User: The target is a CD3324 family protein from Terrisporobacter glycolicus.

Target sequence: MEGGYIYIPKKNKKSWGENTNTKNELKKRNEEILIKYSGGISVKDLANEYYLTQSSIRRIIRSLKK

Starting nanobody, numbered sequentially along the chain: QVQLVESGGGSVQAGGSLRLSCAASGYTSSIDAMGWFRQAPGKEREGVAALSTDSGRTYYADSVKGRFTVSLDNAKNTVYLQMNSLKPEDTALYYCAALTFDYDGDRFYGYTYYWGQGTQVTVSA

Folding the sequences together gives this model.
Amino acid sequence: MEGGYIYIPKKNKKSWGENTNTKNELKKRNEEILIKYSGGISVKDLANEYYLTQSSIRRIIRSLKK
Amino acid sequence: QVQLVESGGGSVQAGGSLRLSCAASGYTSSIDAMGWFRQAPGKEREGVAALSTDSGRTYYADSVKGRFTVSLDNAKNTVYLQMNSLKPEDTALYYCAALTFDYDGDRFYGYTYYWGQGTQVTVSA
């Protein structure tokens, strides 16, 4: 526990079983990325916000088109 | 199928304001986001502003943040772009866009944009 922070692990809210949480989280993440990109948010800023590489952001945007 | 009709474009002096409207018709119950893109002569189309229809959250390009506001009137199925403190570099053809997420069962496999025909905005120095 780092000093000066109150840490509530995300896993405690999402540890109730099946892989459904992981699938829903990935769907929601990719949807948010696409909406933000549509609003003009840069790939660099998206990569920084989501802790992904710029290559991964570009893959989400391009490889799922159509 | 979704049909989008833009209006409200025109010519203004720098520092002026315009309000764009985009009426959506047809099949609008599955639209996941609405927003605005623009394309200036010789440049690529770029995102300007978007609104999530689920959360109501809005997102903006850095070049317009603080000057433009996107909003949605659900009762009229109409998205607006309020453009304040306009600059000559805002001159462009502005397109309304609707974004739908494509699913096959529970598999997210892509997305589709539906586009309006565009409305011209010209900002004079």

All structures and binding effects discussed here are computed, and none has been measured.

The first step is Phe101→Tyr/Asp106→Ser/Gly110→Arg. The binder's Phe101 rests on target Glu31, Leu34 and Ile35, while Asp106 grazes target Lys23 and Lys27, and Gly110 target Leu64. What happens?

Advisor: Predicted affinity decreases sharply. The binder shifts, Tyr101 moves to target Lys27, and the other new residues make no lasting contact. Binder Tyr103 loses its hydrogen bond to target Glu31. Losing the greasy contact at 101 may contribute. The starting design remains the template.

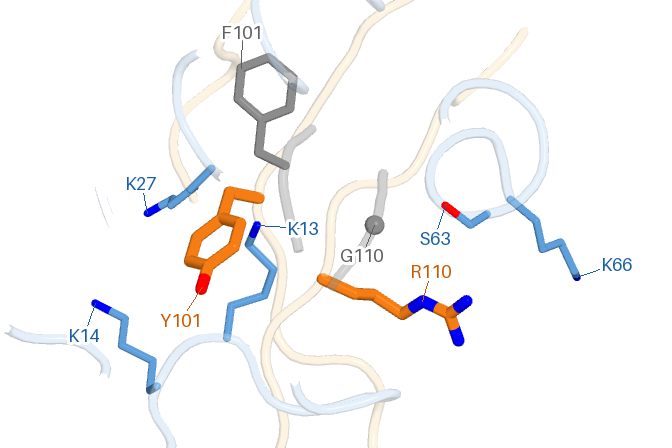
Phe101→Tyr/Gly110→Arg near target Lys27, Ser63 and Lys66, with the old binder laid onto the new pose (in close-ups, old side chains are gray, new ones orange and target residues blue). Throughout, dashed lines are the polar contacts of just the one model drawn; the discussion ignores those that don't recur across predictions.

User: What about Ala33→Trp/Asp106→Gln? Ala33 sits against target Ile35, and Asp106 brushes target Lys23 and Lys27.

Advisor: The pair is strongly disfavored by the calculation, which cannot place the binder reliably. Tryptophan may be too large for the space beside Ile35, though the lost charge at 106 could also matter.

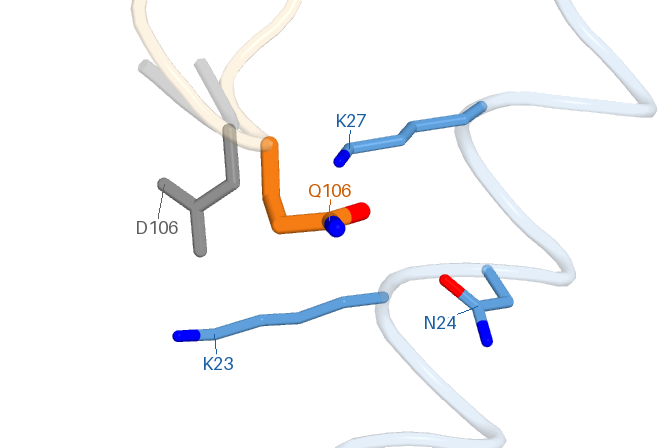
Asp106→Gln overlaid on the template's pose, near target Lys23, Asn24 and Lys27.

User: And Phe101→His/Tyr113→Met? Phe101 covers target Glu31, Leu34 and Ile35, and Tyr113 hydrogen-bonds to target Ser38.

Advisor: This is expected to hurt. The pose moves, His101 finds no stable partner, and Met113 only skims Ser38. Histidine is more polar than phenylalanine and methionine has no hydroxyl, so both sites plausibly suffer.

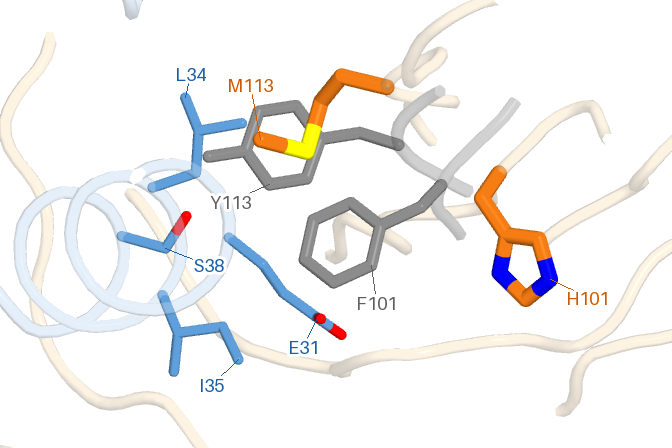
Phe101→His/Tyr113→Met with target Glu31, Leu34, Ile35 and Ser38.

User: Next is Asp102→Glu/Thr112→Asp, in CDR3. Asp102 lightly touches target Lys66, and Thr112 has no regular partner.

Advisor: Predicted affinity increases, and this becomes the template. Asp112 lies against target Lys65, which Glu102 also grazes. Extra negative charge probably suits the lysines at the end of the target chain, although no salt bridge appears here.

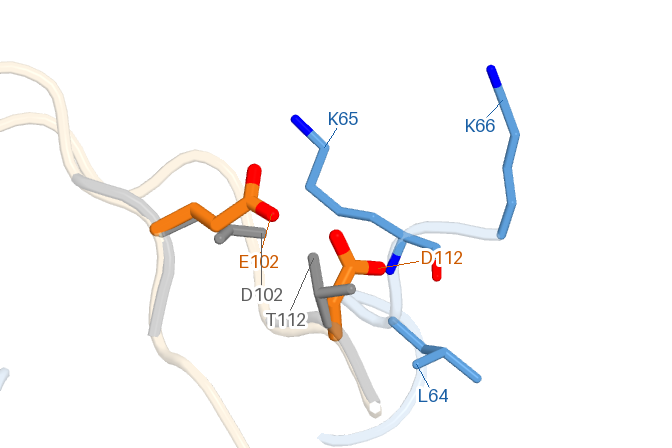
Asp102→Glu/Thr112→Asp beside target Leu64, Lys65 and Lys66.

User: How does Ala50→Leu/Ser52→Gly/Phe108→Tyr fare? In CDR2, Ala50 meets target Ser38 and Ser52 brushes target Ile35. Phe108 now only skims target Leu34 and Ser63.

Advisor: It is expected to hurt badly, and no dependable complex emerges. Leucine might crowd Ser38 where alanine fits, but the three changes cannot be separated.

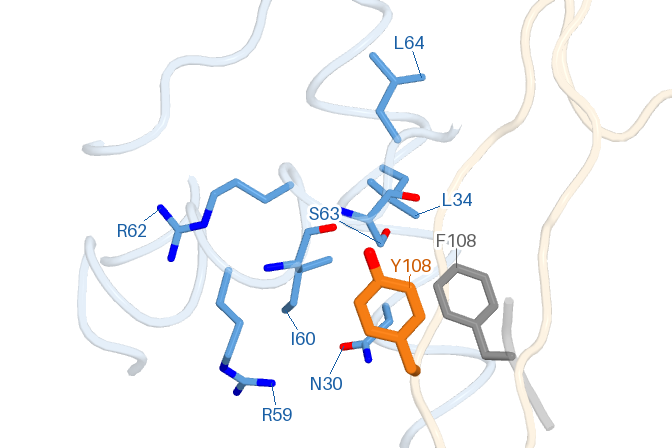
Phe108→Tyr overlaid on the template's pose, near target Asn30, Leu34 and Ser63.

User: Consider Ala50→His/Tyr59→Glu/Tyr111→Leu. Ala50 touches target Ser38, and Tyr59 leans on target Ile35 and Lys36. Tyr111 nestles among target Leu34, Ile61, Ser63 and Leu64, hydrogen-bonding to the Ile61 backbone.

Advisor: Predicted affinity falls steeply, and the binding mode becomes uncertain. Removing both aromatic rings likely strips away much of the hydrophobic contact, and position 50 again gains bulk.

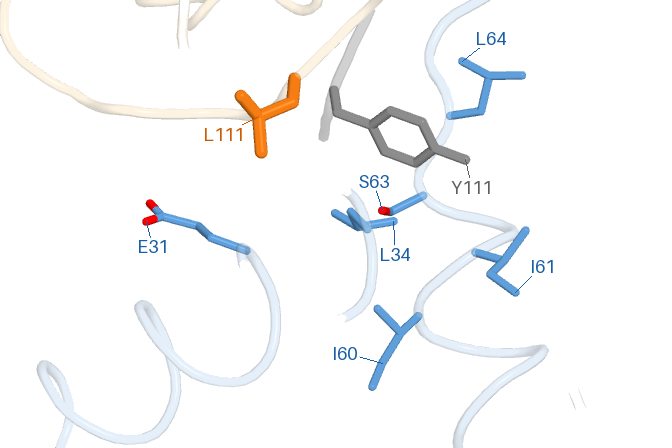
Tyr111→Leu overlaid on the template's pose, among target Leu34, Ile61, Ser63 and Leu64.

User: What of Ser52→Thr/Asp112→Pro? Ser52 is at the edge of target Ile35, and Asp112 rests on target Lys65.

Advisor: The calculation heavily disfavors it and settles on no clear pose. Proline removes the charge near Lys65 and may distort the backbone next to binder Tyr111. Threonine's share is unknown.

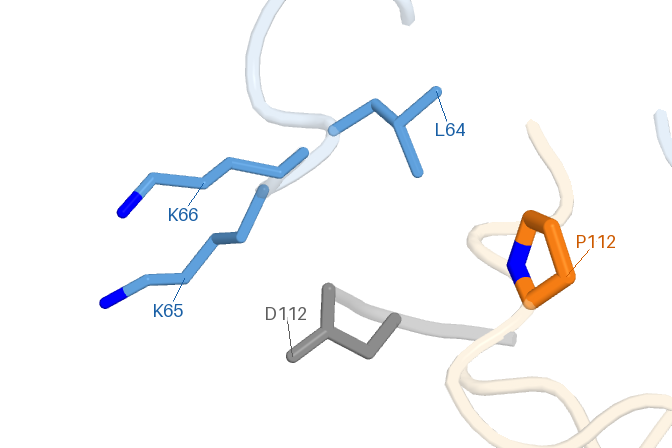
Asp112→Pro overlaid on the template's pose, by target Leu64, Lys65 and Lys66.

User: Then Leu99→Phe/Phe108→Ile? Leu99 presses on target Ile35, while Phe108 makes glancing contact with target Leu34 and Ser63.

Advisor: Predicted affinity drops a long way, with no trustworthy placement. Both positions stay hydrophobic, so shape may be the issue: a ring could fit poorly at 99, or a beta-branched residue at 108.

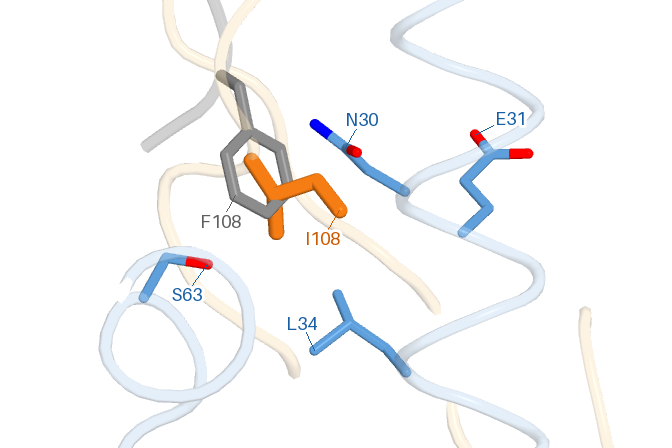
Phe108→Ile with target Asn30, Glu31, Leu34 and Ser63.

User: How about Phe101→Tyr/Gly110→Ser? Phe101 lies across target Glu31, Leu34 and Ile35, and Gly110 passes close to target Ser63 and Lys65.

Advisor: This is expected to hurt greatly, and the docking is unreliable. The hydroxyl may be unwelcome on that greasy patch, or the loop may need glycine's flexibility. Both steps with Tyr101 also replace Gly110, so either could be responsible.

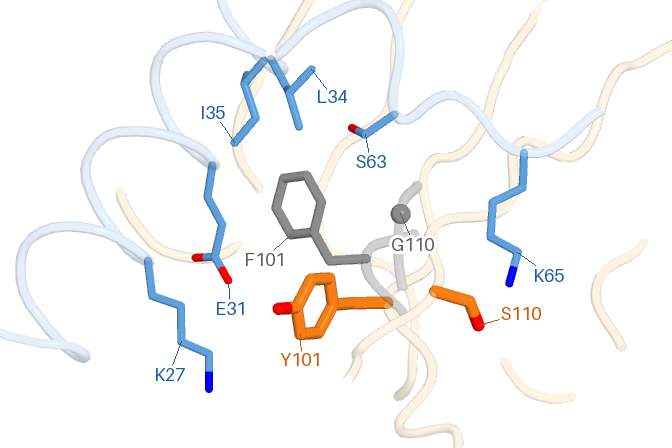
Phe101→Tyr/Gly110→Ser overlaid on the template's pose, near target Glu31, Leu34, Ile35 and Ser63.

User: Now Phe108→Leu/Tyr109→Glu. Phe108 grazes target Leu34 and Ser63, and Tyr109 grazes target Ser63 and Lys65.

Advisor: The pair is favored by the calculation and joins the template. Leu108 settles against target Lys27 and Asn30, while Glu109 lightly touches target Leu64 and Lys66. Binder Asp112 gains a salt bridge to target Lys65, which binder Tyr113 now contacts too. Shedding the loosely engaged rings may let the loop seat better. The earlier tyrosine and isoleucine at 108 came with other changes, so leucine's advantage over them is uncertain.

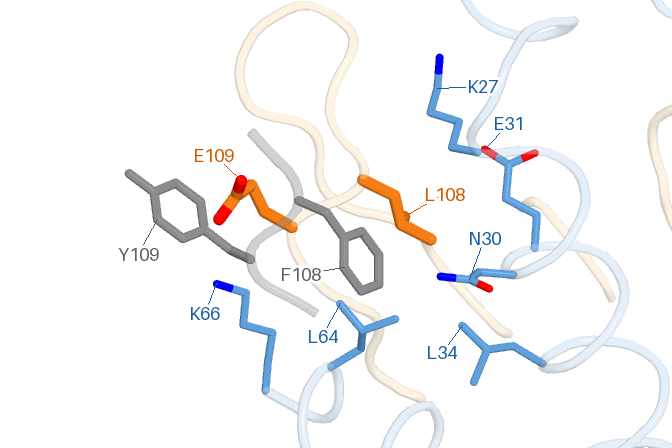
Phe108→Leu/Tyr109→Glu near target Lys27, Asn30, Leu64 and Lys66, with the old binder laid onto the new pose.

User: What follows from Ser55→Gly/Leu99→Thr/Asp106→Asn? Ser55 brushes target Asn12, Leu99 sits on target Ile35, and Asp106 now has a backbone hydrogen bond to target Lys27.

Advisor: A large decrease in predicted affinity, with the pose left unresolved. Threonine offers Ile35 less greasy surface, and asparagine removes a charge near Lys27. Together with the phenylalanine variant, this hints that leucine's size and shape suit position 99.

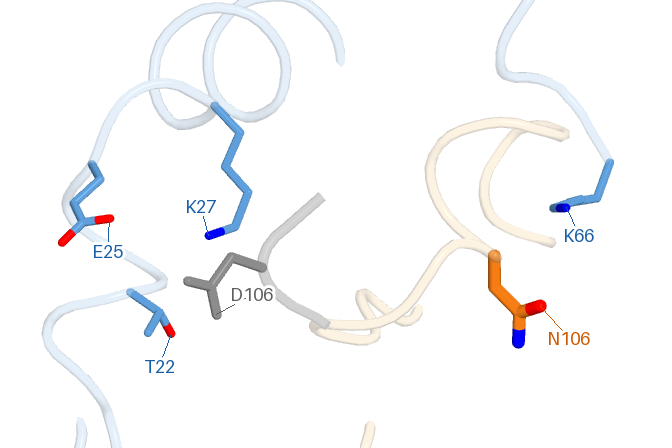
Asp106→Asn overlaid on the template's pose, near target Thr22, Glu25 and Lys27.

User: And Ser55→Phe/Tyr111→Val? Ser55 just reaches target Asn12. Tyr111 contacts target Leu34, Ile61, Leu64 and Lys65, and hydrogen-bonds to the target's backbone.

Advisor: The calculation strongly disfavors this and gives no credible arrangement. Valine is probably too short to fill tyrosine's place, and it has no hydroxyl to offer Ile61. Phe55 may add to the cost.

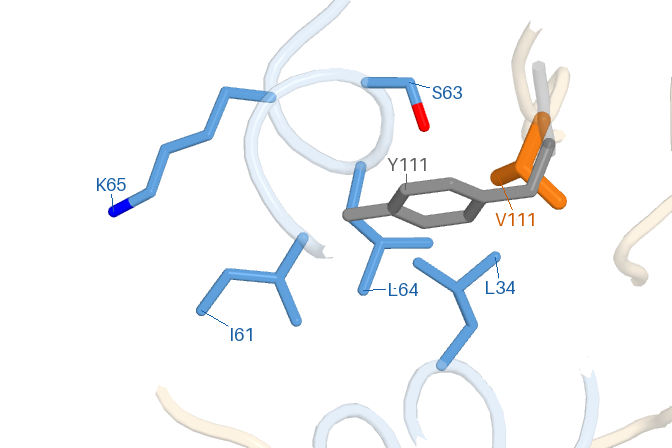
Tyr111→Val with target Leu34, Ile61, Leu64 and Lys65.

User: Next comes Asp54→Ser/Tyr103→Arg. Asp54 skims target Asn12, while Tyr103 lies along target Lys27 and hydrogen-bonds to target Glu31.

Advisor: Predicted affinity is about unchanged, so the template stays. Arg103 forms a salt bridge with Glu31 but brings positive charge close to Lys27, and those effects may cancel. Ser54 has no lasting contact, and binder Tyr113 loses touch with target Lys65.

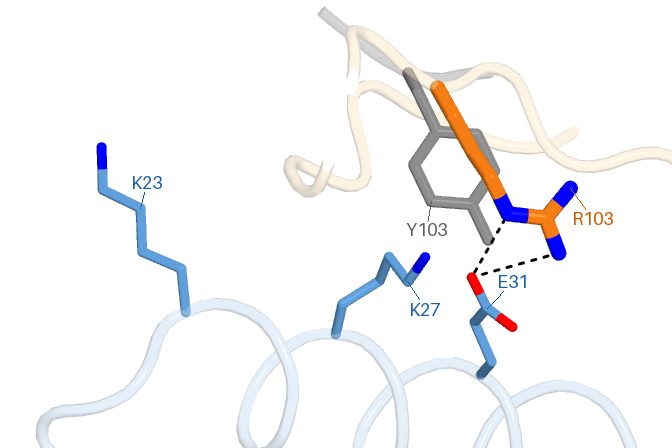
Tyr103→Arg with target Lys23, Lys27 and Glu31.

User: What about Asp54→Gln/Tyr111→Met? Asp54 has its faint contact with target Asn12, and Tyr111 sits among target Leu34, Ile61, Leu64 and Lys65.

Advisor: It is expected to hurt severely, and the binder's position is indeterminate. Since Asp54 could be replaced in the previous step, suspicion falls mainly on Met111, which lacks both ring and hydroxyl.

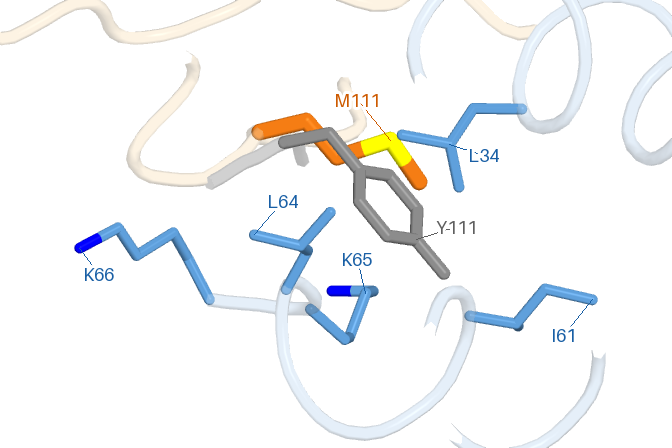
Tyr111→Met overlaid on the template's pose, among target Leu34, Ile61, Leu64 and Lys65.

User: And Glu109→Leu/Tyr111→Met? Glu109 brushes target Leu64 and Lys66, and Tyr111 has the same packing and hydrogen bonds as before.

Advisor: Predicted affinity decreases, though less drastically. In a shifted pose, Met111 keeps only target Leu34, and Leu109 grazes target Ser63. Binder Arg57 gains a salt bridge to target Glu32, but Asp112 loses its bridge to target Lys65, and binder Ala50 and Leu99 lose their contacts. This suggests that Tyr111 holds the surrounding interface in place.

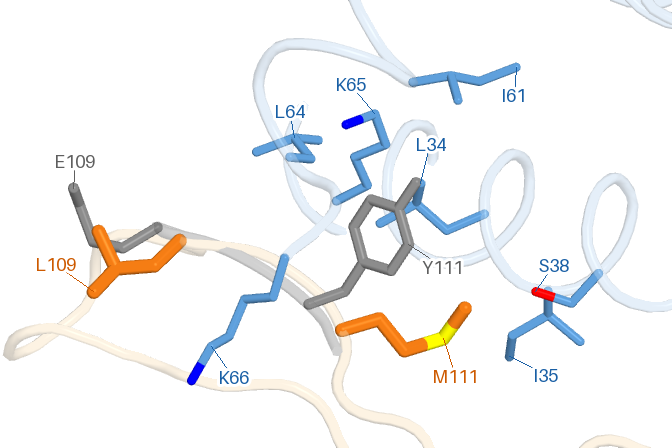
Glu109→Leu/Tyr111→Met with target Leu34, Ile61, Leu64 and Lys65.

User: How does Thr100→Arg/Gly105→Asp/Glu109→Thr do? Thr100 and Gly105 have no consistent target contact, and Glu109 lightly touches target Leu64 and Lys66.

Advisor: These changes are expected to help, and all three enter the template. Arg100 and Asp105 make no steady contact either, and Thr109 grazes the same residues as glutamate did. The contacts do not explain the gain.

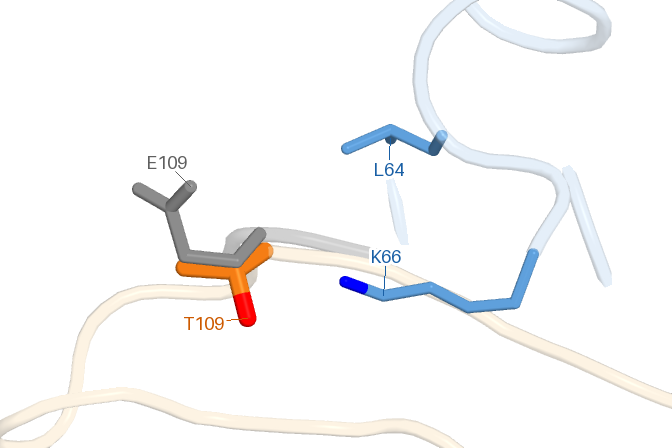
Glu109→Thr beside target Leu64 and Lys66.

User: What happens with Tyr59→Ile/Gly110→Pro? Tyr59 rests on target Ile35 and Lys36, and Gly110 skims target Leu64 and Lys66.

Advisor: Predicted affinity decreases greatly, and no convincing pose is found. Isoleucine lacks tyrosine's flat face, while proline may force an unsuitable bend just before binder Tyr111.

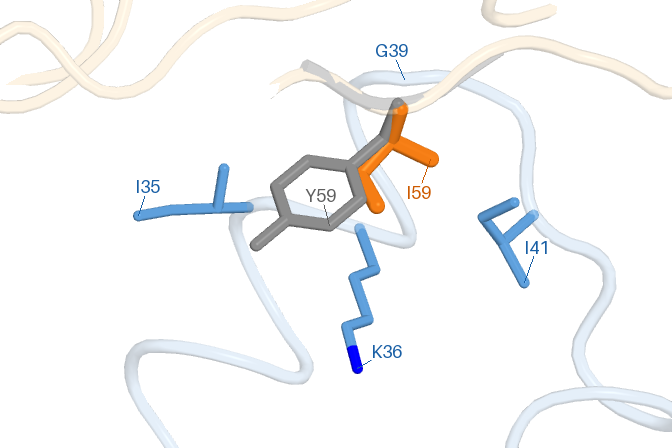
Tyr59→Ile overlaid on the template's pose, near target Ile35, Lys36 and Gly39.

User: And Tyr59→Trp/Asp106→Pro? Tyr59 leans on target Ile35 and Lys36, and Asp106 holds target Lys27 through a backbone hydrogen bond and a salt bridge.

Advisor: This is strongly disfavored by the calculation, leaving the complex ill-defined. Proline cannot form that salt bridge and constrains the loop. Tryptophan keeps an aromatic face but may be too bulky.

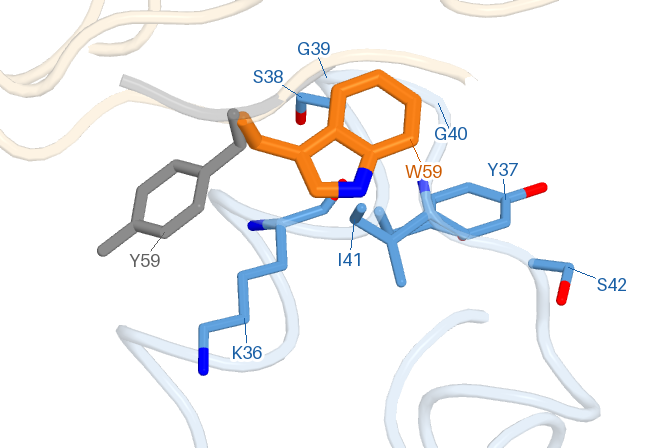
Tyr59→Trp overlaid on the template's pose, near target Lys36, Gly39 and Ile41.

User: Which design is best overall?

Advisor: The template carrying Thr100→Arg/Asp102→Glu/Gly105→Asp/Phe108→Leu/Tyr109→Thr/Thr112→Asp, all in CDR3. Its predicted affinity is far above that of the start, and its interface is modelled with confidence.

Final sequence: QVQLVESGGGSVQAGGSLRLSCAASGYTSSIDAMGWFRQAPGKEREGVAALSTDSGRTYYADSVKGRFTVSLDNAKNTVYLQMNSLKPEDTALYYCAALRFEYDDDRLTGYDYYWGQGTQVTVSA

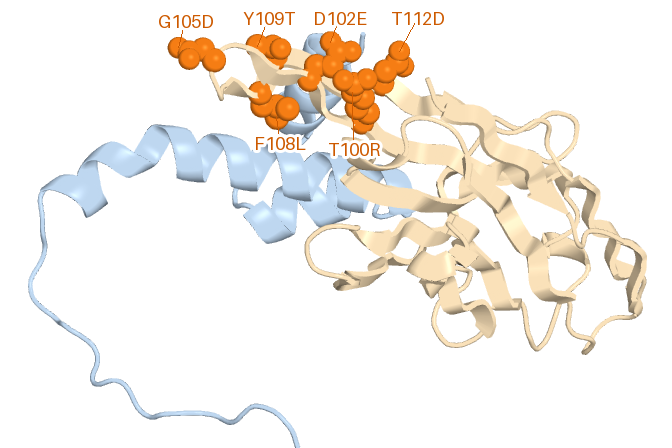
The whole final complex, with the target pale blue, the binder pale orange and side chains that differ from the start as orange spheres.

User: So what does this target want from a binder?

Advisor: The predictions favor hydrophobic cover for the target helix around Leu34 and Ile35, supplied by binder Phe101, Leu99 and Tyr59, with small residues at 33 and 50. Binder Tyr111 appears central, fitting among target Leu34, Ile61 and Leu64 and hydrogen-bonding to the backbone. Binder Leu108 fits against target Lys27, Asn30, Glu31 and Leu64.

Around that core, they favor acidic side chains facing the target's lysines: Asp106 with Lys27, Asp112 with Lys65, and Glu102 with Lys66, all salt bridges in the final model. Binder Tyr113 supplies a hydrogen bond to target Ser38, and either tyrosine or arginine at 103 can engage target Glu31.

Designs fare worse when they replace Tyr111 or Gly110, add bulk at 33 or 50, make 101 more polar, or put proline at 106, 110 or 112. Every step combines changes, so these preferences for individual positions remain inferences.